# Tuning a nanobody against an M67 family peptidase

The target is an M67 family peptidase from a bacterium of the Terrabacteria group, and the chain used here may be a single domain of it. The site is largely helical, with hydrophobic and charged side chains close together and loops alongside.

Target sequence: MLAGGSDSLVIERIHLNDMVAHADAEYPNECCGLLSGSGLVAKRIHRMTNTEASPVLYVMDPREQIRVFDDIDQQGEDLIAIYHSHTHTEAYPSPTDVRLAYYPDSIYLIVSLSDRAAPVARAFRIVDSVISEVPVEVR

The binder is a 116-residue nanobody that meets this site through its three variable loops, CDR1, CDR2 and CDR3.

Starting sequence: QVQLVESGGGLVQPRGSLRLSCAASGFISNILAMSWYRQAPGKEREMVSTIIFKPVFTNYSDSVKGRFTISRDNAKNTVYLHMNSLKPEDTAVYYCNAYARTGEPWGQGTQVTVSS

In silico complex, binder last:
């Protein structure tokens, strides 16, 4: 159950490094992807294609989504988070992110490259346009 | 292997509503997602909305977000497209597509015409 602020999204250092590498590789466009695992503990990262090729918007390829969701299910895992990058702004949901948060049950993890030498990752729930932060624990 | 039959198209006035249905039969246990696409005269076929079955996940094109809703009736193996606030530019043949482990079948399409 994803109750309160005491529950952290748990990721490994290799997941964080992979998301940062993905964001850096797609710069100056936004990247996007998925984290899967069990409960709030991420086990795998899935880089996805941003079909918009845009520095301010991301849209995941639906066929990739279907294939990756099937893989997640076949491995006995659950979708935990959707991640994307911000190329110029802080790691906080933009008004566009809030408007396009189609999946209220998902954690949204944002990697900011506004300072490319010091990337920042923060995680949130976005429900009915209300943003609440989810602590990120890196192991 | 999977057969898809669309229904519910027709002629409608601007700002009106329609509900399209796509009934799936055959090897339906292999279906992972179902989509609605549309093709207007002289244009390429474009995605309108997708529903992924597990986890339940819905996507919409920007042009229809807030106006169209995709839903699924598991018991009838049927996916619906609830189309509200229709505009003349929504005029197109609407196609149902399934993403299955064994292929991606298409329906024959159903015409939606929004009077200008």
């Amino acid at each position: 159950m994803l109750a309160g602020g005491s529950d952290s999204l748990v990721i490994e250092r290799i997941h964080l490094n992979d998301m940062v590498a993905h964001a850096d590789a797609e710069y100056p466009n936004e990247c996007c992807g998925l984290l899967s695992g069990s409960g709030l503990v991420a086990k795998r990262i899935h880089r996805m294609t941003n079909t918009e090729a845009s520095p301010v918007l991301y849209v995941m390829d639906p066929r990739e989504q279907i294939r990756v969701f099937d893989d997640i299910d076949q491995q006995g895992e659950d979708l935990i988070a959707i991640y994307h990058s911000h190329t110029h702004t802080e790691a906080y949901p933009s008004p566009t992110d809030v408007r396009l948060a189609y999946y209220p049950d998902s954690i949204y993890l944002i990697v900011s490259l506004s300072d490319r030498a010091a990337p920042v990752a923060r995680a949130f729930r976005i429900v009915d346009s209300v943003i609440s932060e989810v602590p990120v624990e890196v192991r | 292997q999977v057969q898809l039959v669309e229904s519910g198209g027709g002629l409608v006035q601007p700002r009106g509503s329609l509900r399209l249905s796509c009934a799936a039969s055959g090897f339906i246990s292999n279906i992972l997602a179902m989509s609605w696409y549309r093709q207007a005269p002289g244009k390429e076929r474009e995605m309108v909305s997708t529903i992924i079955f597990k986890p339940v996940f819905t996507n919409y094109s920007d042009s229809v977000k807030g106006r169209f809703t995709i839903s699924r009736d598991n018991a009838k193996n049927t996916v619906y497209l609830h189309m509200n606030s229709l505009k003349p530019e929504d005029t197109a043949v609407y196609y149902c597509n399934a993403y299955a482990r064994t292929g991606e079948p298409w329906g024959q399409g159903t015409q939606v015409t929004v009077s200008s």

Residues are numbered sequentially along each chain, not by an antibody scheme. All structures and outcomes here are computed, not measured, from models assessed at the binding interface. Each mutant is made from, and compared with, the best design so far, called the template.

## The CDR2 strand and the CDR3 charges

The first mutant changes the binder's Thr58 to Val, Asn59 to Gln and Arg101 to Lys. In the template, the Thr58 backbone hydrogen-bonds to target Tyr103, Asn59 hydrogen-bonds to target Gln65, and Arg101 forms a salt bridge with target Asp70. Our calculations indicate that these edits disfavor complex formation. The mutant has no reliable pose, so its contacts are unknown. Gln and Lys keep the original chemistry but alter its reach, which may matter for polar pairing.

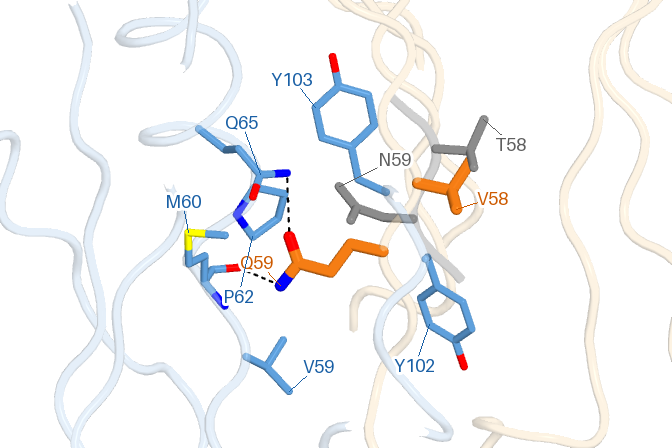
Asn59 to Gln and Thr58 to Val near target Gln65, Tyr102 and Tyr103, with old side chains gray, new ones orange and target residues blue. These views use one predicted model apiece and draw its polar contacts as dashes; a bond that most other predictions lack is treated as absent in the text.

Consider Glu104 to Trp, at a binder residue that forms a salt bridge with target Arg63. Predicted affinity falls, and the binder cannot be placed with confidence. Trp can stack against arginine but cannot balance its charge, a likely reason for the loss.

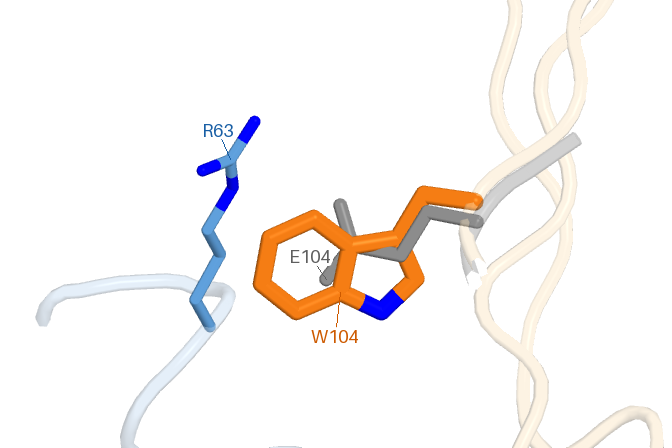
Glu104 to Trp beside target Arg63.

The next mutant combines Thr50 to Tyr, Phe57 to Gly and Arg101 to Ala. Thr50 grazes target Ile66, Phe57 lies against target Gln65, Phe69, Ile82 and Tyr103, and Arg101 pairs with Asp70. In a word, the prediction is worse. The pose is uncertain, and added bulk, lost packing or lost charge could each be responsible.

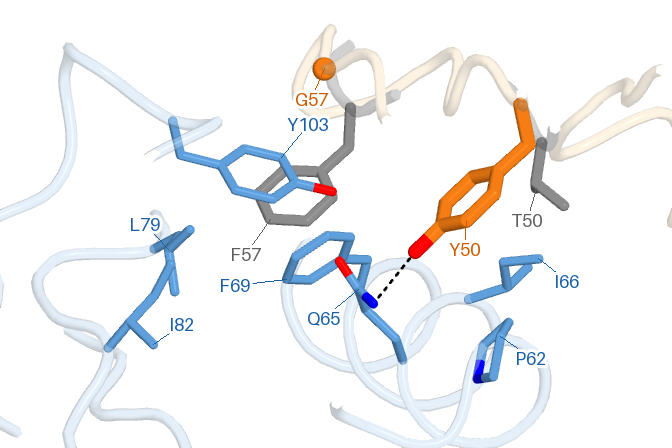
Phe57 to Gly and Thr50 to Tyr among target Gln65, Ile66, Phe69 and Tyr103.

Another changes Asn59 to Ser, Tyr99 to Val and Arg101 to Tyr, at binder residues that contact target Gln65, Ile66 and Asp70, respectively. The computed outcome is a greatly destabilized complex, with no dependable pose. The salt bridge to Asp70 is no longer possible, but this mutant alone cannot apportion the blame.

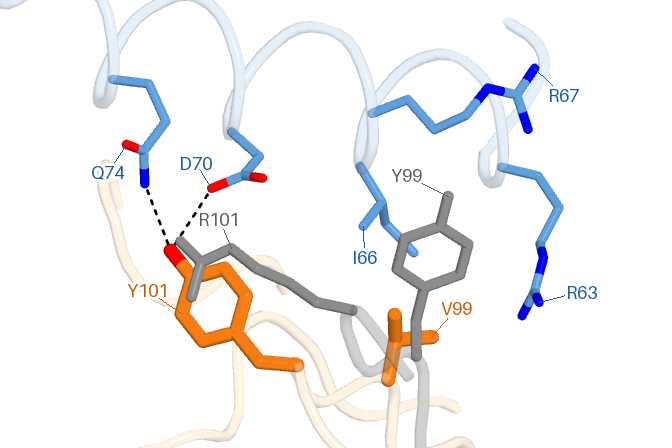
Arg101 to Tyr and Tyr99 to Val near target Ile66, Arg67 and Asp70.

## The helix face from Ile66 to Asp73

In CDR1, Leu32 rests on target Ile66 and Asp70, and Ala33 on Ile66. A mutant changes Leu32 to Arg and Ala33 to Thr, along with Phe57 to Trp at the CDR2 contact around target Phe69. It is predicted to engage the target far less strongly than the template. No clear pose emerges. All three side chains grow, so crowding is plausible.

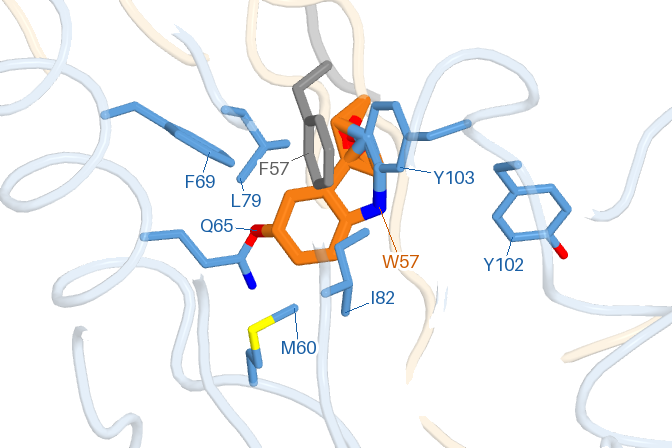
Phe57 to Trp near target Gln65, Phe69, Ile82 and Tyr103.

Leu32 to Met probes the contact with target Ile66 and Asp70 on its own. The calculations indicate that it disfavors complex formation, and they leave the placement unresolved. Met is similarly hydrophobic, so leucine's compact, branched shape may be what suits this spot.

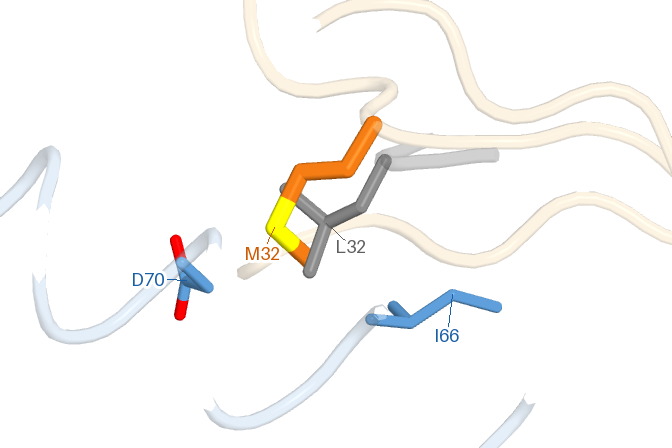
Leu32 to Met beside target Ile66 and Asp70.

Now take Lys54 to Leu. This CDR2 lysine lies against target Asp73 and forms a salt bridge with it. Predicted affinity drops sharply, and the model finds no convincing pose. Leu offers a hydrocarbon surface but no charge, which suggests that the acid needs a positive partner.

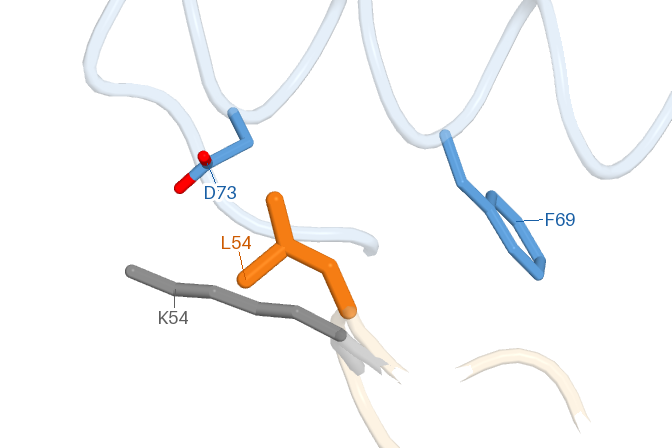
Lys54 to Leu, laid onto the template's pose, near target Phe69 and Asp73.

Arg101 to Asn tests the binder's salt bridge to target Asp70 in isolation. The computed verdict is worse, with the pose in doubt. Asn can donate hydrogen bonds, but it probably lacks both the reach and the charge to stand in for Arg.

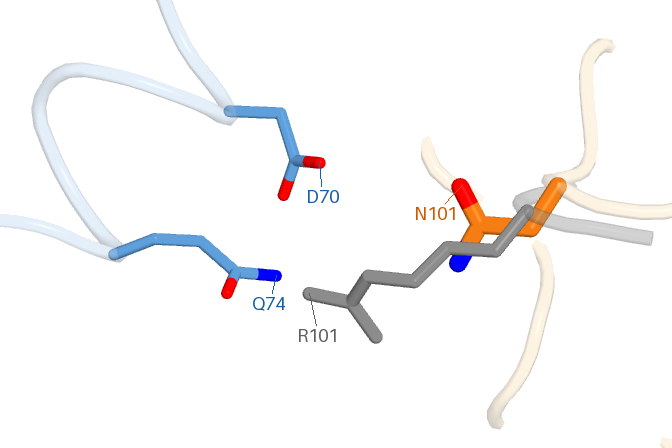
Arg101 to Asn near target Asp70 and Gln74.

The following mutant carries Phe57 to Met, Tyr99 to Val and Ala100 to Gly. Phe57 covers the target patch around Phe69 and Tyr103, Tyr99 leans on Ile66, and Ala100 has no steady contact. The predicted outcome is a more stable complex, and this mutant becomes the template.

Met57 keeps target Phe69 and Tyr103 but gives up Gln65 and Ile82. Val99 still meets Ile66, and Gly100 brushes target Arg67. Smaller side chains may let the surfaces fit more closely, though no edit can be credited separately. Val99 also appeared in an earlier losing mutant, so a combination says little about any one member.

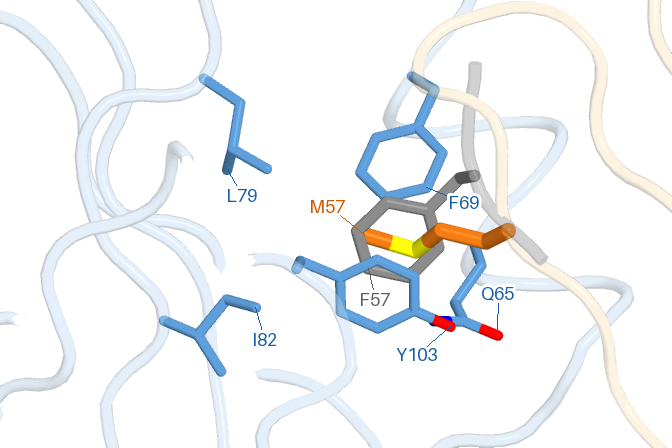
Phe57 to Met among target Gln65, Phe69, Ile82 and Tyr103.

On this template, Leu32 to Phe puts a ring where the binder touches target Ile66 and Asp70. The mutant is expected to bind much less strongly, and its position on the target is unsettled. A broad, rigid side chain may not fit against the helix.

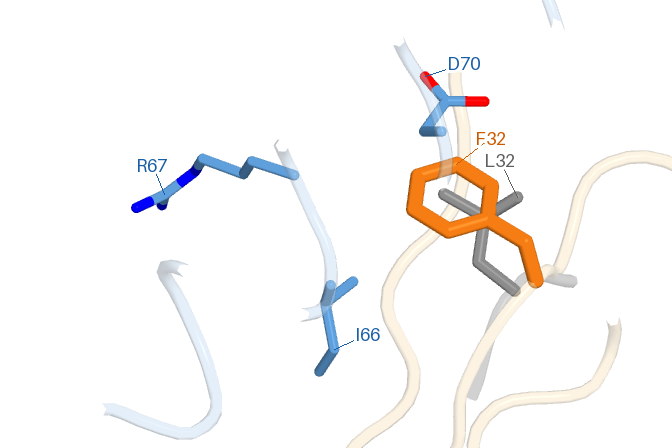
Leu32 to Phe near target Ile66, Arg67 and Asp70.

Leu32 to Tyr adds a ring with a hydroxyl at the same contact with Ile66 and Asp70. Our calculations indicate that it strongly disfavors complex formation, again without a trustworthy pose. Tyr could in principle hydrogen-bond to Asp70, but the parallel with Phe suggests that shape matters more.

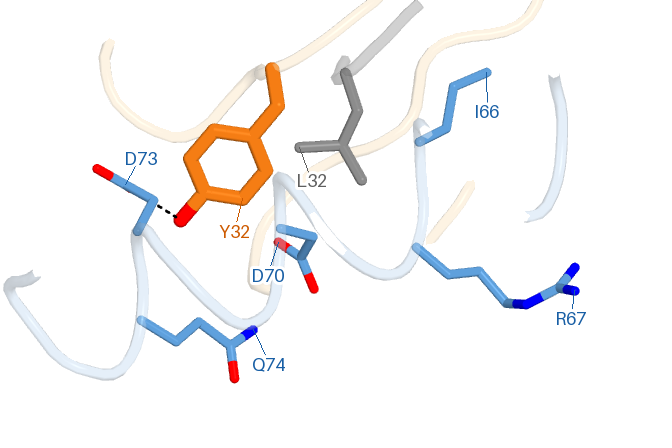
Leu32 to Tyr near target Ile66, Arg67, Asp70 and Asp73.

## CDR3 and the charged rim

Consider Arg101 to Tyr, now alone. In the template, Arg101 both lies against target Asp70 and bridges its charge. Predicted affinity is much lower, and no pose is reliable. Together with the Asn result, this suggests that neither hydrogen bonding nor bulk replaces the ion pair.

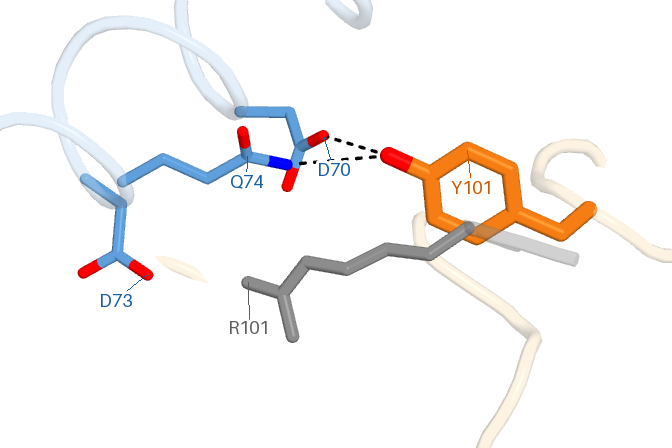
Arg101 to Tyr near target Asp70, Asp73 and Gln74.

Gly100 to Asp places an acid at a binder position that only skims target Arg67. Put simply, the prediction is worse. Asp100 also just skims Arg67 and forms no salt bridge. The contacts do not explain the loss, although the loop may benefit from glycine's backbone freedom.

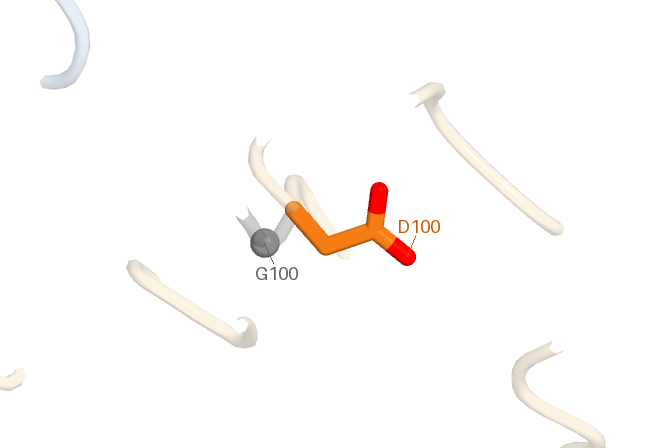
Gly100 to Asp, with no target residue close enough to be drawn.

Lys54 to Asn puts a neutral, polar group in place of the binder's salt bridge to target Asp73. The modelled outcome is severe destabilization, with no secure placement. Since polar Asn and nonpolar Leu both fare badly, lysine's charge and length are the likely requirements.

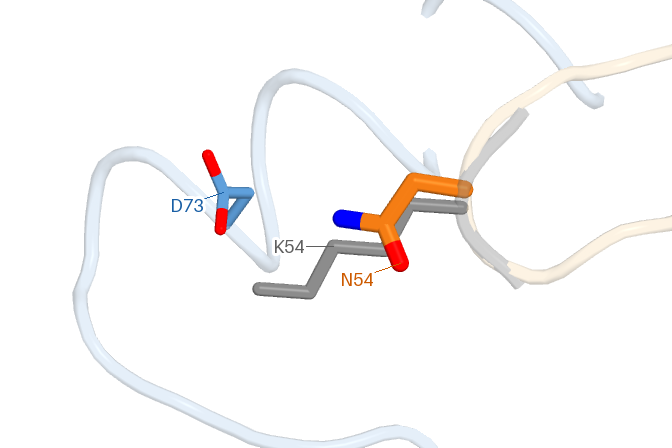
Lys54 to Asn beside target Asp73.

The next mutant joins Ala33 to Val, Pro55 to Gly and Gly100 to Glu. These binder residues touch target Ile66, Phe69 and, lightly, Arg67, respectively. It is predicted to engage the target far more weakly than the template, and its pose is indeterminate. Bulk at 33, a looser CDR2 and an acid at 100 are all possible causes.

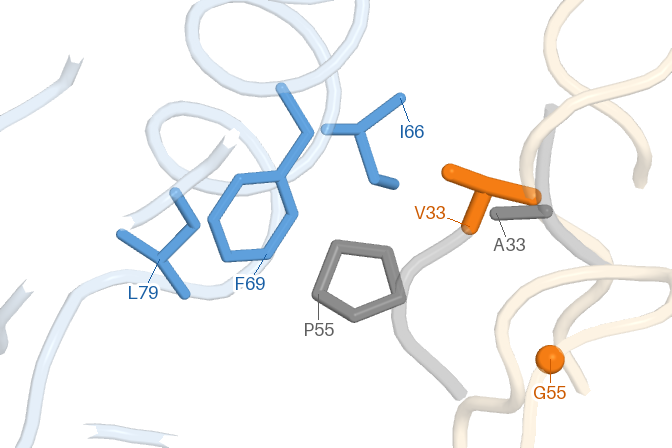
Ala33 to Val and Pro55 to Gly, laid onto the template's pose, near target Ile66, Phe69 and Leu79.

Glu104 to Trp returns on the current template, where Glu104 bridges to target Arg67 as well as Arg63. The calculations indicate that the edit strongly disfavors complex formation, and they give no firm pose. The penalty is larger than before, perhaps because the acid now serves both arginines.

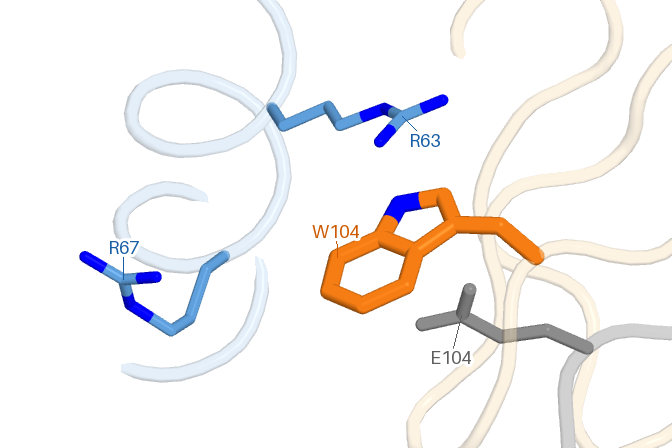
Glu104 to Trp beside target Arg63 and Arg67.

## Around Ile66 and Phe69

Consider Ala33 to Gly, which removes the binder methyl group resting on target Ile66. Predicted affinity rises greatly, and this mutant becomes the template.

Gly33 hardly touches Ile66, and contacts shift elsewhere. The binder's Leu32 and Ile52 leave Ile66, and Pro55 leaves Phe69. Meanwhile its Met47 gains target Pro62, Thr50 settles against Ile66, and Asn59 reaches target Tyr102. The methyl group may have been propping the binder away from a better seat. That would fit the losing mutants with Thr or Val here, though both carried other edits.

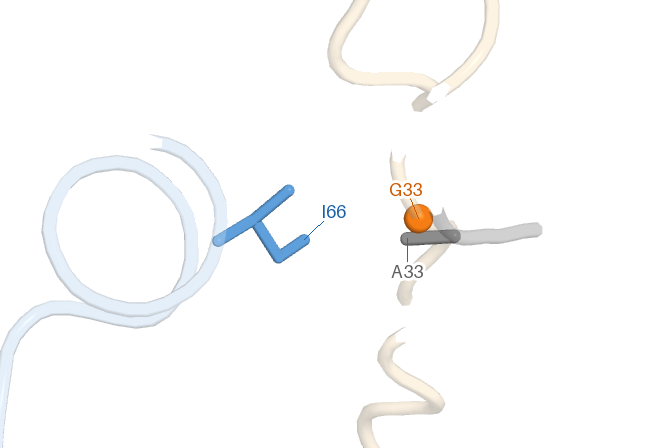
Ala33 to Gly beside target Ile66.

Met57 to Leu alters the binder side chain lying against target Phe69 and Tyr103. In a word, the prediction is better, and the edit is kept. Leu57 holds the same partners, and the binder's Pro55 regains Phe69. A branched, less flexible side chain probably fits this aromatic patch more snugly.

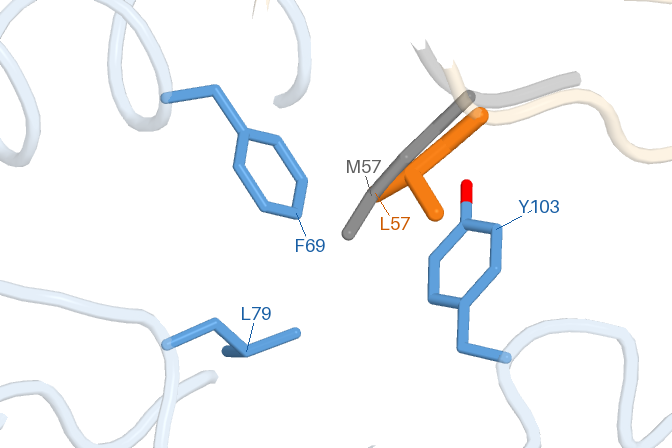
Met57 to Leu near target Phe69, Leu79 and Tyr103.

## The interface as a whole

This last template is the best design overall. It carries Ala33 to Gly, Phe57 to Leu, Tyr99 to Val and Ala100 to Gly. Its predicted binding is far better than that of the starting nanobody, and its interface is modelled with confidence.

Final sequence: QVQLVESGGGLVQPRGSLRLSCAASGFISNILGMSWYRQAPGKEREMVSTIIFKPVLTNYSDSVKGRFTISRDNAKNTVYLHMNSLKPEDTAVYYCNAVGRTGEPWGQGTQVTVSS

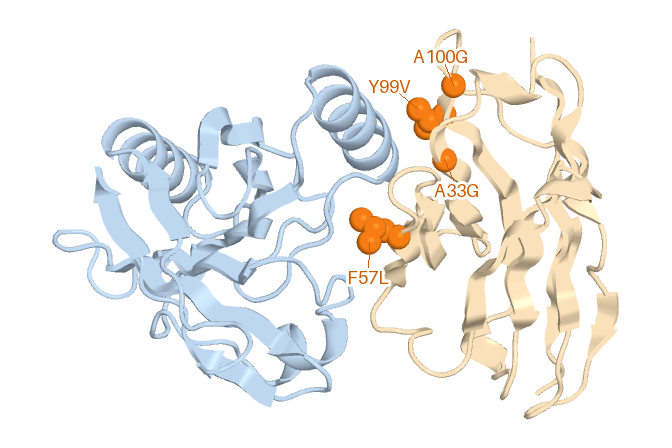
The whole final complex, with the target pale blue, the binder pale orange and side chains that differ from the start as orange spheres.

The predictions favor a binder that matches the charges along the target helix: Lys54 for target Asp73, Arg101 for Asp70, and Glu104 for Arg63 and Arg67. Every neutral replacement tried alone at these positions lowers predicted affinity.

Between the charges, they favor modest side chains. Gly at binder position 33 appears to make room near Ile66, and Leu at 57 suits Phe69 and Tyr103. Leu at 32, which ends up against Asp70, is preferred to Met and strongly preferred to Phe or Tyr. Val99 lies against target Arg63, Ile66 and Arg67, while the Gly100 backbone hydrogen-bonds to Arg67, although these two edits were only introduced in combination.

Other modelled contacts extend the interface, but were not tested singly. The binder's Asn59 hydrogen-bonds to target Gln65 and Tyr103. In the framework, Tyr60 and Lys65 meet target Tyr102, and Asp62 forms a salt bridge with target Arg99.

What the predictions advise against is neutralizing the helix's salt bridges, placing a ring at binder position 32 or an acid at 100, and crowding the approach to Ile66.